Student: The target is ethanolamine utilization protein EutP, from Bacillota.

Target sequence: MDKIMLVGPVGAGKTTLKQALDGQPLEYSKTQAVEYEGRIIDTPGEFIQHRRFYNSLQNLSTDASIICLVLPANLTGQVYSPTFAMLFSVPVIGVITKIDLSTVEDIEQAEFELKQAGAERIFSISSIEGTGLIELKDFLERGVG

Starting minibinder sequence: SREEYLRRKAEELVEELAEEAKENDRKKLMMAVNFGAWEVVQEIKPEDRLLFTKLFKEAARDYARRNPSPENRRLAEIVEEIAEAFEKHFSR

Modelled complex:
């Protein structure tokens, strides 16, 4: 029941983040393929592009205790509408990925977008360098309960 | 003109939302307004998004004046609230 739902565009790094959250012991790009039995609900990246899929996001979220809006900082354009979090009745946080490939300005823009979307807390990570993962995992273990 | 095009898009969206306002509770209507407007915004140029947002508010107010009802007053109020969030988002 304490599942974490990942939402985000194609190429956001959701798979890499999922592997890191499952606690994979090897190099994170090489896995033992056990992630289905973890606490992660993954969602197709195209589901955030069109409101016709938003009922599907809501239905999937009924099994989640927290929603993570994943956003790569090096993505051009805007992905999440203002108040996007209104789709969900559980806490929503933001996770900015690929900060190792991004400028400070890119990261600040991503923070602004996620804050406007309604994320209660925002984490910045690099899955390749491991930056920010401890803080995110600590939050998910304590904040989700 | 550019403004006339955006005004027509805003007016068409309000008309669609007014039909939904007859059937939806407040929460469902807020979602329809927010995500309906977001779909239109994604189809227009970034530099036009603030102007569209302003015209959307005007269109909803004008529609409620021409078609007075509790449902249309609620729609105009919700459009005002949602458009303010969009204006903040696009003014960065």
């Amino acid at each position: 029941m304490d599942k974490i739902m990942l939402v985000g565009p194609v190429g956001a790094g959701k798979t890499t983040l999922k592997q890191a959250l499952d606690g994979q012991p090897l190099e994170y790009s090489k896995t033992q393929a056990v992630e289905y039995e973890g606490r992660i609900i993954d969602t197709p990246g195209e589901f955030i592009q069109h409101r016709r899929f938003y009922n599907s996001l809501q239905n999937l979220s009924t099994d989640a205790s927290i929603i993570c809006l994943v956003l790569p900082a090096n993505l051009t354009g805007q992905v999440y509408s203002p108040t996007f979090a209104m789709l969900f009745s559980v806490p929503v946080i933001g996770v900015i990925t690929k900060i190792d490939l991004s400028t400070v300005e890119d990261i600040e823009q991503a923070e602004f977008e996620l804050k406007q979307a309604g994320a209660e807390r925002i984490f910045s990570i690099s899955s390749i360098e491991g930056t920010g993962l401890i803080e995110l995992k600590d939050f998910l273990e304590r904040g989700v309960g | 003109s550019r403004e006339e095009y955006l005004r027509r898009k805003a007016e068409e969206l309000v008309e669609e939302l007014a039909e939904e306002a007859k059937e939806n509770d407040r929460k469902k209507l807020m979602m329809a307004v927010n995500f309906g407007a977001w779909e239109v915004v994604q189809e227009i140029k970034p530099e036009d998004r603030l102007l569209f947002t302003k015209l959307f508010k005007e269109a909803a107010r004008d529609y409620a004046r021409r078609n007075p009802s509790p449902e249309n007053r609620r729609l105009a109020e919700i459009v005002e609230e949602i458009a303010e969030a969009f204006e903040k988002h696009f003014s960065r």

All structures and binding effects discussed here are computed, not measured. What does Glu39Arg/Ala85Leu do to the binder?

Tutor: This variant is predicted to bind more weakly. Originally, Glu39 in binder helix 2 lies against target Arg51 and hydrogen-bonds to its backbone, while Ala85 in helix 4 only grazes the target. An arginine facing Arg51 could be repelled, but the variant cannot be placed reliably, and neither mutation is isolated. The starting design remains the baseline.

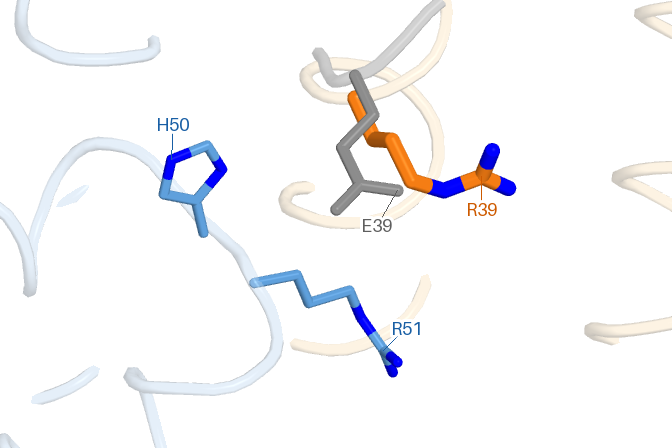
Glu39Arg near target His50 and Arg51, with the old side chain gray, the new one orange and target residues blue. These views use one predicted model apiece and draw its polar contacts as dashes; the discussion ignores those that don't recur across predictions.

Student: What about Met30Val/Asn34Asp, in helix 2?

Tutor: Predicted binding is about the same, so the baseline stays. Val30 gives up methionine's contact with target Met86. Asp34 keeps the hydrogen bonds to target Ser81 and Thr83 but loses the one to the Pro82 backbone. New contacts may compensate, including Asp34 against target Leu87 and a hydrogen bond from binder Lys27 to target Ser89.

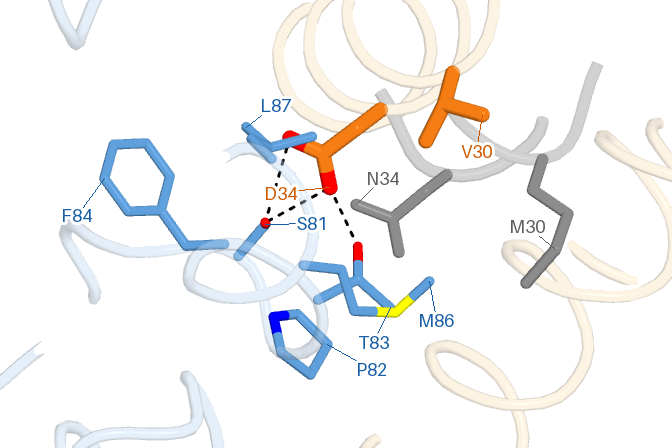
Met30Val/Asn34Asp beside target Ser81, Pro82, Thr83, Met86 and Leu87.

Student: How does Asn34Tyr fare?

Tutor: It is predicted to bind more weakly. Asparagine's small amide bonds to target Ser81, Thr83 and the Pro82 backbone, and a bulky ring probably cannot fit that loop in the same way. With no dependable placement for the variant, its contacts are unknown.

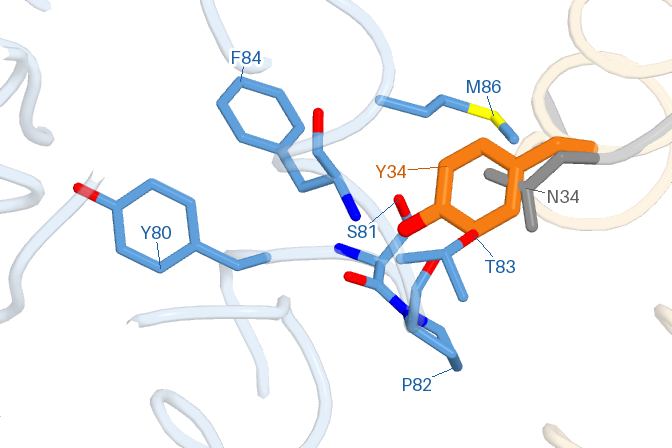
Asn34Tyr laid onto the earlier design's pose, near target Ser81, Pro82 and Thr83.

Student: And Trp38Tyr, a turn further along?

Tutor: The prediction is that it binds more weakly. Trp38 rests against target Gln78, Tyr80, Ser81 and Pro82. Tyrosine keeps these, adds Val79 and hydrogen-bonds to the Gln78 backbone, so the contacts don't explain the loss. Perhaps tryptophan's broader ring covers the loop better.

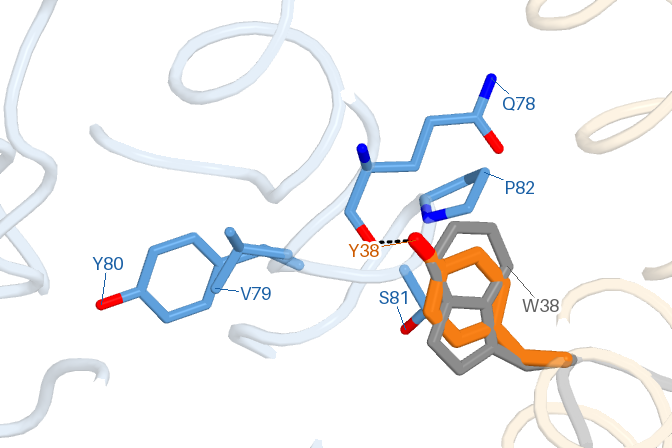
Trp38Tyr against the target loop from Gln78 to Pro82.

Student: What happens with His89Arg, in helix 4?

Tutor: This one is predicted to bind more tightly and becomes the baseline. Histidine hydrogen-bonds to target Gln78 and touches Pro82 and Glu113. Arginine bonds to target Gln78, Gln116 and the Tyr80 backbone, and lies against Phe112 and Glu113. Its length and branched tip of hydrogen-bond donors seem to bridge the target's loop and helix, and its charge may suit Glu113. Binder Ala85 also now meets target Pro82 and bonds through its backbone to Gln116.

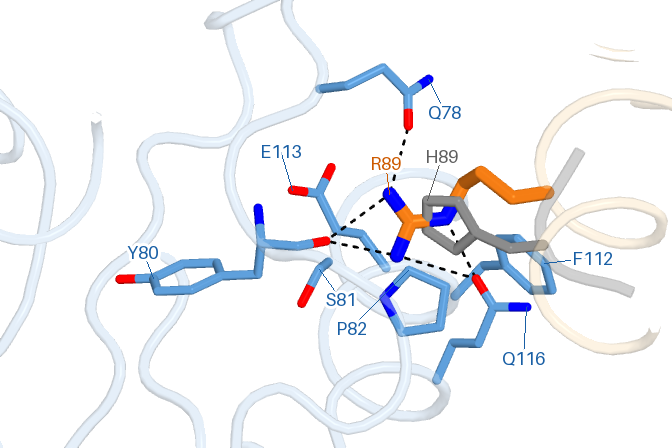
His89Arg among target Gln78, Tyr80, Phe112, Glu113 and Gln116.

Student: With Arg89 in place, what does Phe35Trp do?

Tutor: The variant is predicted to bind more weakly. Phe35, in helix 2, nestles among target Arg51, Tyr54, Phe84 and Leu87. Tryptophan keeps those partners and reaches Ile48 and His50, but binder Ala85 loses its hold on target Pro82 and Gln116. The larger ring may shift the binder at the expense of helix 4.

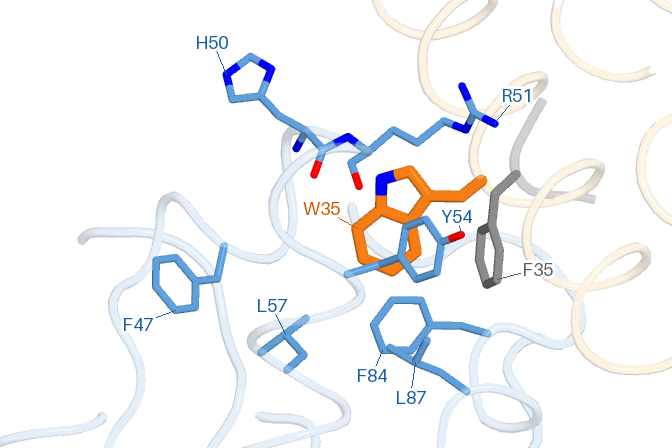
Phe35Trp with target His50, Arg51, Tyr54, Phe84 and Leu87.

Student: And Phe35Leu/Glu39Arg?

Tutor: That pair is predicted to bind far more weakly. Leu35 no longer reaches target Leu87, and Arg39 leaves target Arg51, merely brushing Gln49. Binder Ala85 loses its contacts too, and Arg89 stops resting against target Gln78. Reduced hydrophobic contact and charge repulsion could both contribute.

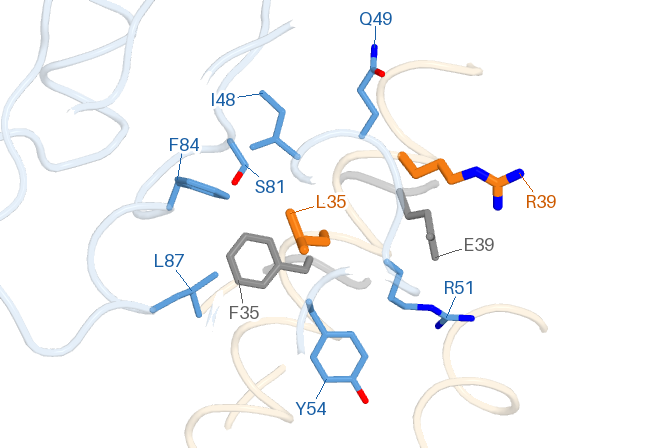
Phe35Leu/Glu39Arg near target Gln49, Arg51, Tyr54, Phe84 and Leu87.

Student: What about Ala85Leu alone?

Tutor: It is predicted to bind more tightly, and joins Arg89 in the baseline. Like alanine, leucine touches target Pro82 and bonds through its backbone to Gln116, while binder Phe35 gains contact with target Ser81. The larger nonpolar side chain may fill the space beside the proline better. This casts suspicion on Glu39Arg in the first variant, although the baseline differed there.

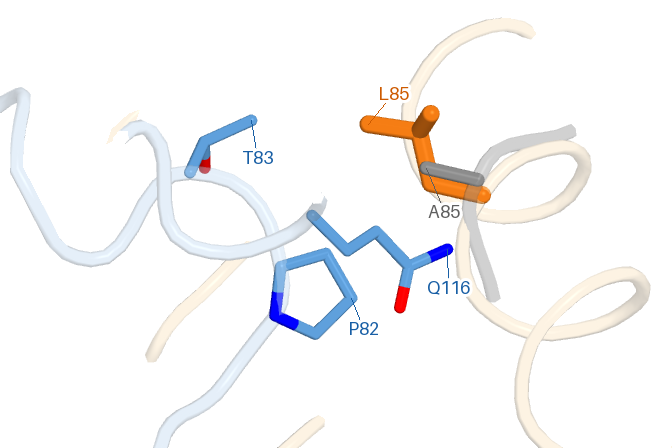
Ala85Leu beside target Pro82, Thr83 and Gln116.

Student: How does Phe35Pro turn out?

Tutor: With proline there, the binder is predicted to bind more weakly. Position 35 retains target Arg51 and Tyr54 but loses Ser81, Phe84 and Leu87. Proline may also strain helix 2, since it lacks a backbone hydrogen-bond donor. New contacts between binder Trp38 and target Val79 apparently don't make up the difference.

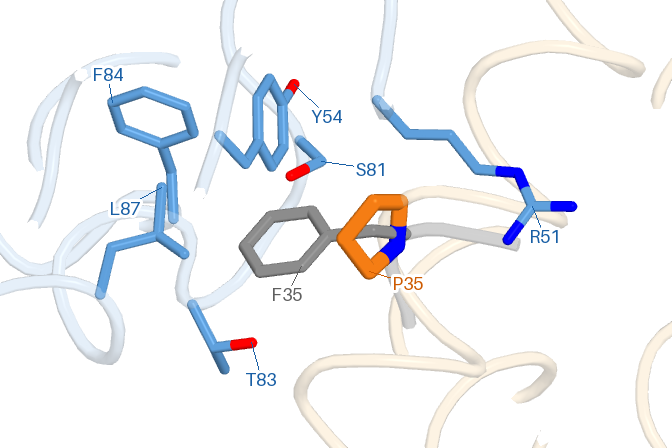
Phe35Pro with target Arg51, Tyr54, Ser81, Phe84 and Leu87.

Student: What is the effect of Arg89Asn/Phe90Trp?

Tutor: This variant is predicted to bind much more weakly. Both new residues hydrogen-bond to target Gln78, which Phe90 only skimmed, and Asn89 touches Pro82. However, arginine's links to target Tyr80, Phe112, Glu113 and Gln116 vanish, as does binder Gln42's bond to the Gln78 backbone. Shortening residue 89 is a plausible cause, though Trp90 could share the blame.

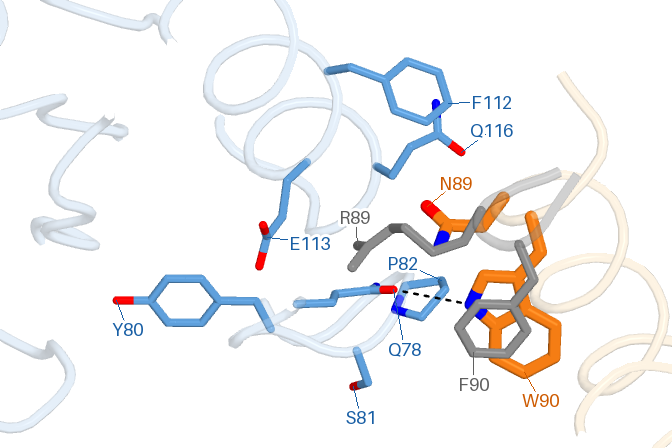
Arg89Asn/Phe90Trp near target Gln78, Tyr80, Pro82, Phe112 and Gln116.

Student: And Glu20Asn, in helix 1?

Tutor: Predicted binding is essentially unchanged, and the mutation is not kept. Glu20 has only a glancing contact with target Arg51, and asparagine has no lasting partner, so the position seems peripheral.

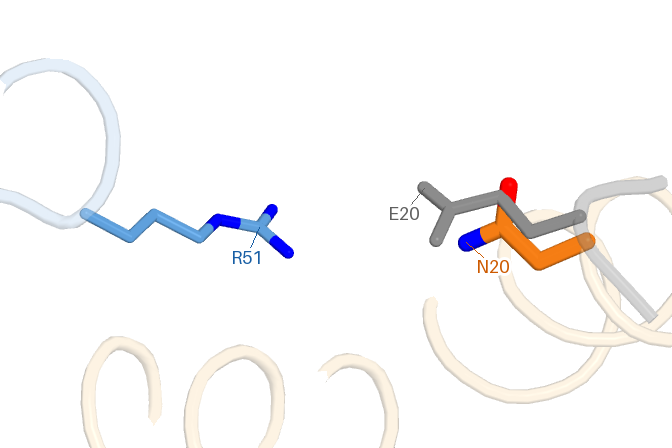
Glu20Asn and target Arg51.

Student: What does Phe86Asp do?

Tutor: It is predicted to bind far more weakly. Binder Phe86, in helix 4, sits against target Pro82, and aromatic rings pair well with proline. Aspartate would replace that nonpolar surface with a charge that is costly to bury. This is an inference, because no reliable arrangement emerges for the variant.

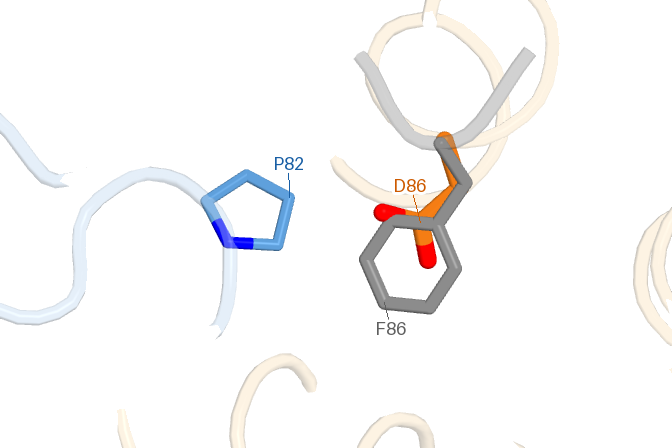
Phe86Asp beside target Pro82.

Student: How about Asn34Phe/Phe35Tyr?

Tutor: Together they give a variant predicted to bind much more weakly, with its position on the target uncertain. Phenylalanine's side chain cannot make Asn34's hydrogen bonds to the target loop, and Tyr35 would bring a hydroxyl into a largely hydrophobic patch. The result echoes Asn34Tyr, but the two effects cannot be separated.

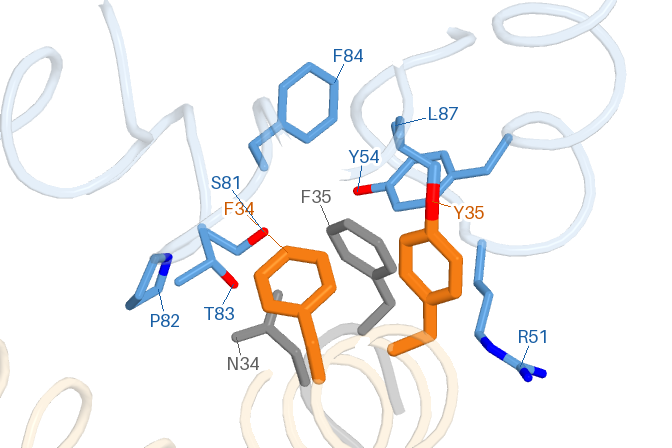
Asn34Phe/Phe35Tyr with target Tyr54, Ser81, Pro82, Thr83 and Phe84.

Student: What happens with Arg89Ala?

Tutor: The alanine variant is predicted to bind far more weakly. A methyl group makes none of arginine's hydrogen bonds and hardly reaches target Gln78, Pro82, Phe112 or Gln116. Binder Gln42 and Leu85 also lose their hydrogen bonds to the target, suggesting that Arg89 steadies the surrounding interface.

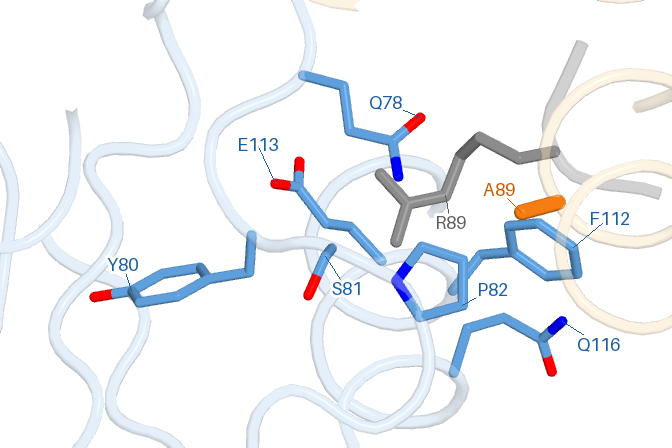
Arg89Ala among target Gln78, Pro82, Phe112 and Gln116.

Student: And Phe35Leu by itself?

Tutor: It is predicted to bind more weakly. Like proline, leucine keeps target Arg51 and Tyr54 while losing Ser81, Phe84 and Leu87. Because leucine suits helices, lost packing is the simpler explanation for both. With tryptophan also falling short, phenylalanine appears to be the best fit of these.

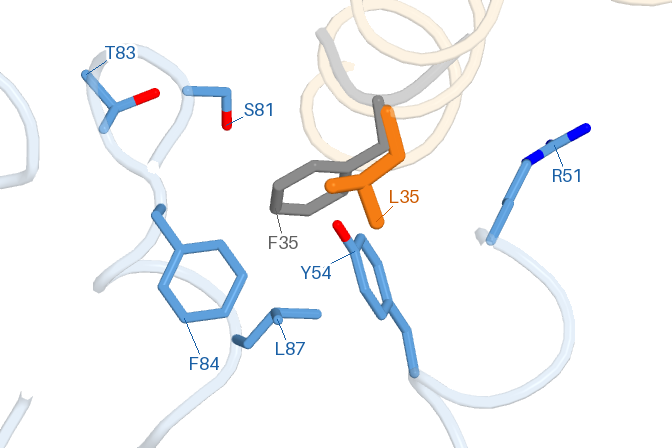
Phe35Leu near target Arg51, Tyr54, Ser81, Phe84 and Leu87.

Student: What about Arg89Lys?

Tutor: Although the charge is preserved, this variant is predicted to bind far more weakly. Lysine touches target Gln78 and Pro82 and still bonds to the Tyr80 backbone. It loses the hydrogen bonds to Gln78 and Gln116 and the packing against the target helix. Arginine's flat guanidinium group, able to donate in several directions, probably matters more than charge alone.

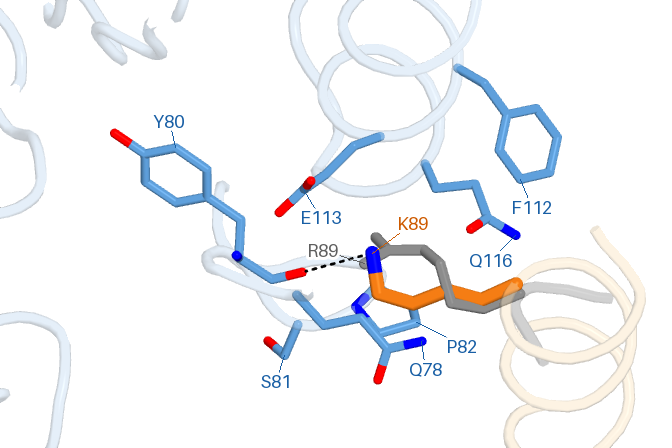
Arg89Lys with target Gln78, Tyr80, Pro82, Glu113 and Gln116.

Student: How does Gln42Met/Lys88Glu fare?

Tutor: The pair is predicted to bind more tightly, and both mutations enter the baseline. In helix 2, Met42 trades glutamine's hydrogen bond to the target Gln78 backbone for packing against that residue. In helix 4, Glu88 settles against target Phe112, which lysine only grazed. Closer packing at either site could explain the gain, so neither gets sole credit.

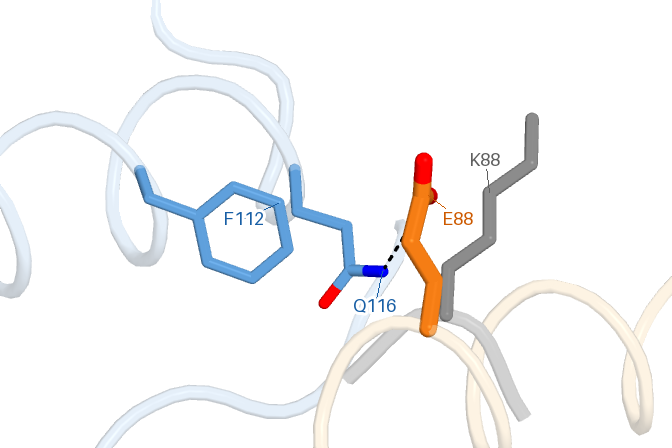
Lys88Glu beside target Phe112 and Gln116.

Student: And Gly36Tyr, in helix 2?

Tutor: It is predicted to bind more weakly. Tyrosine leans on target Arg51, which glycine scarcely reaches, and binder Glu39 gains a salt bridge to Arg51 and a hydrogen bond to its backbone. Meanwhile, binder Phe35 loses its contact with that arginine. Disturbing this packing may cost more than the additions return, though the contacts don't settle it.

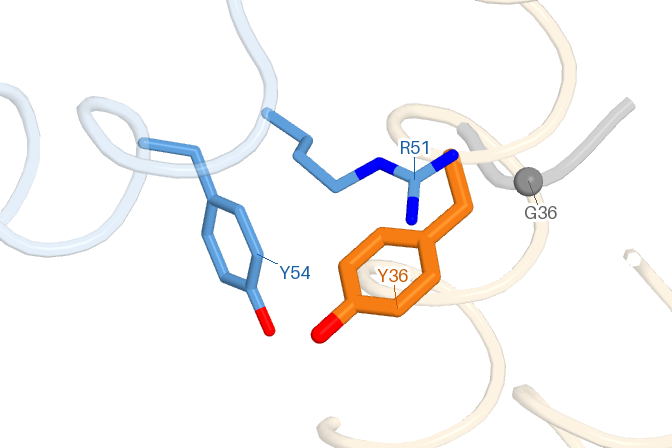
Gly36Tyr near target Arg51 and Tyr54.

Student: Which design is best overall?

Tutor: The one carrying Gln42Met/Ala85Leu/Lys88Glu/His89Arg. It is predicted to bind far more tightly than the starting design, with a confidently modelled interface.

Final sequence: SREEYLRRKAEELVEELAEEAKENDRKKLMMAVNFGAWEVVMEIKPEDRLLFTKLFKEAARDYARRNPSPENRRLAEIVEEIAELFEERFSR

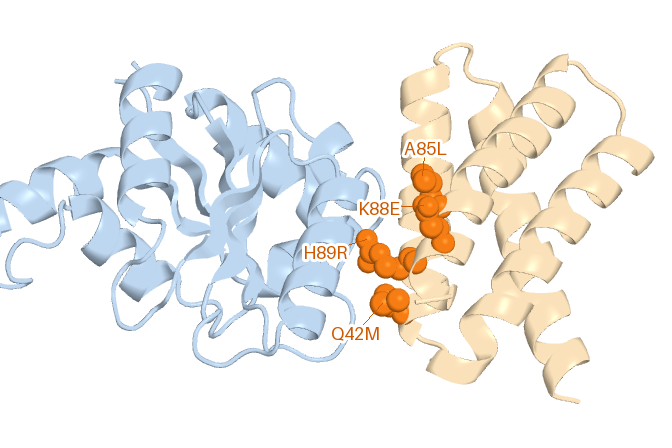
The whole final complex, with the target pale blue, the binder pale orange and side chains that differ from the start as orange spheres.

Student: So what does this target want from a binder?

Tutor: The predictions favor gripping the target loop from Gln78 to Thr83 with two helices, while reaching the target helices on either side. On binder helix 4, they favor arginine at 89, linking that loop to target Gln116, and nonpolar Leu85 and Phe86 against target Pro82. On helix 2, they favor a small hydrogen-bonding residue such as asparagine at 34, phenylalanine at 35 for the patch around target Tyr54, Phe84 and Leu87, and tryptophan at 38 across the loop. Binder Met42 and Glu88 are favored as a pair.

They disfavor replacing binder Arg89, even with lysine, as well as aspartate at 86, bulky rings at 34 or 36, and larger or smaller side chains at 35. Arginine at 39, facing target Arg51, is suspect, though it appears only alongside other mutations. Extra contacts alone are a poor guide: Trp35, Tyr36 and Tyr38 each add some, yet each variant is predicted to bind more weakly.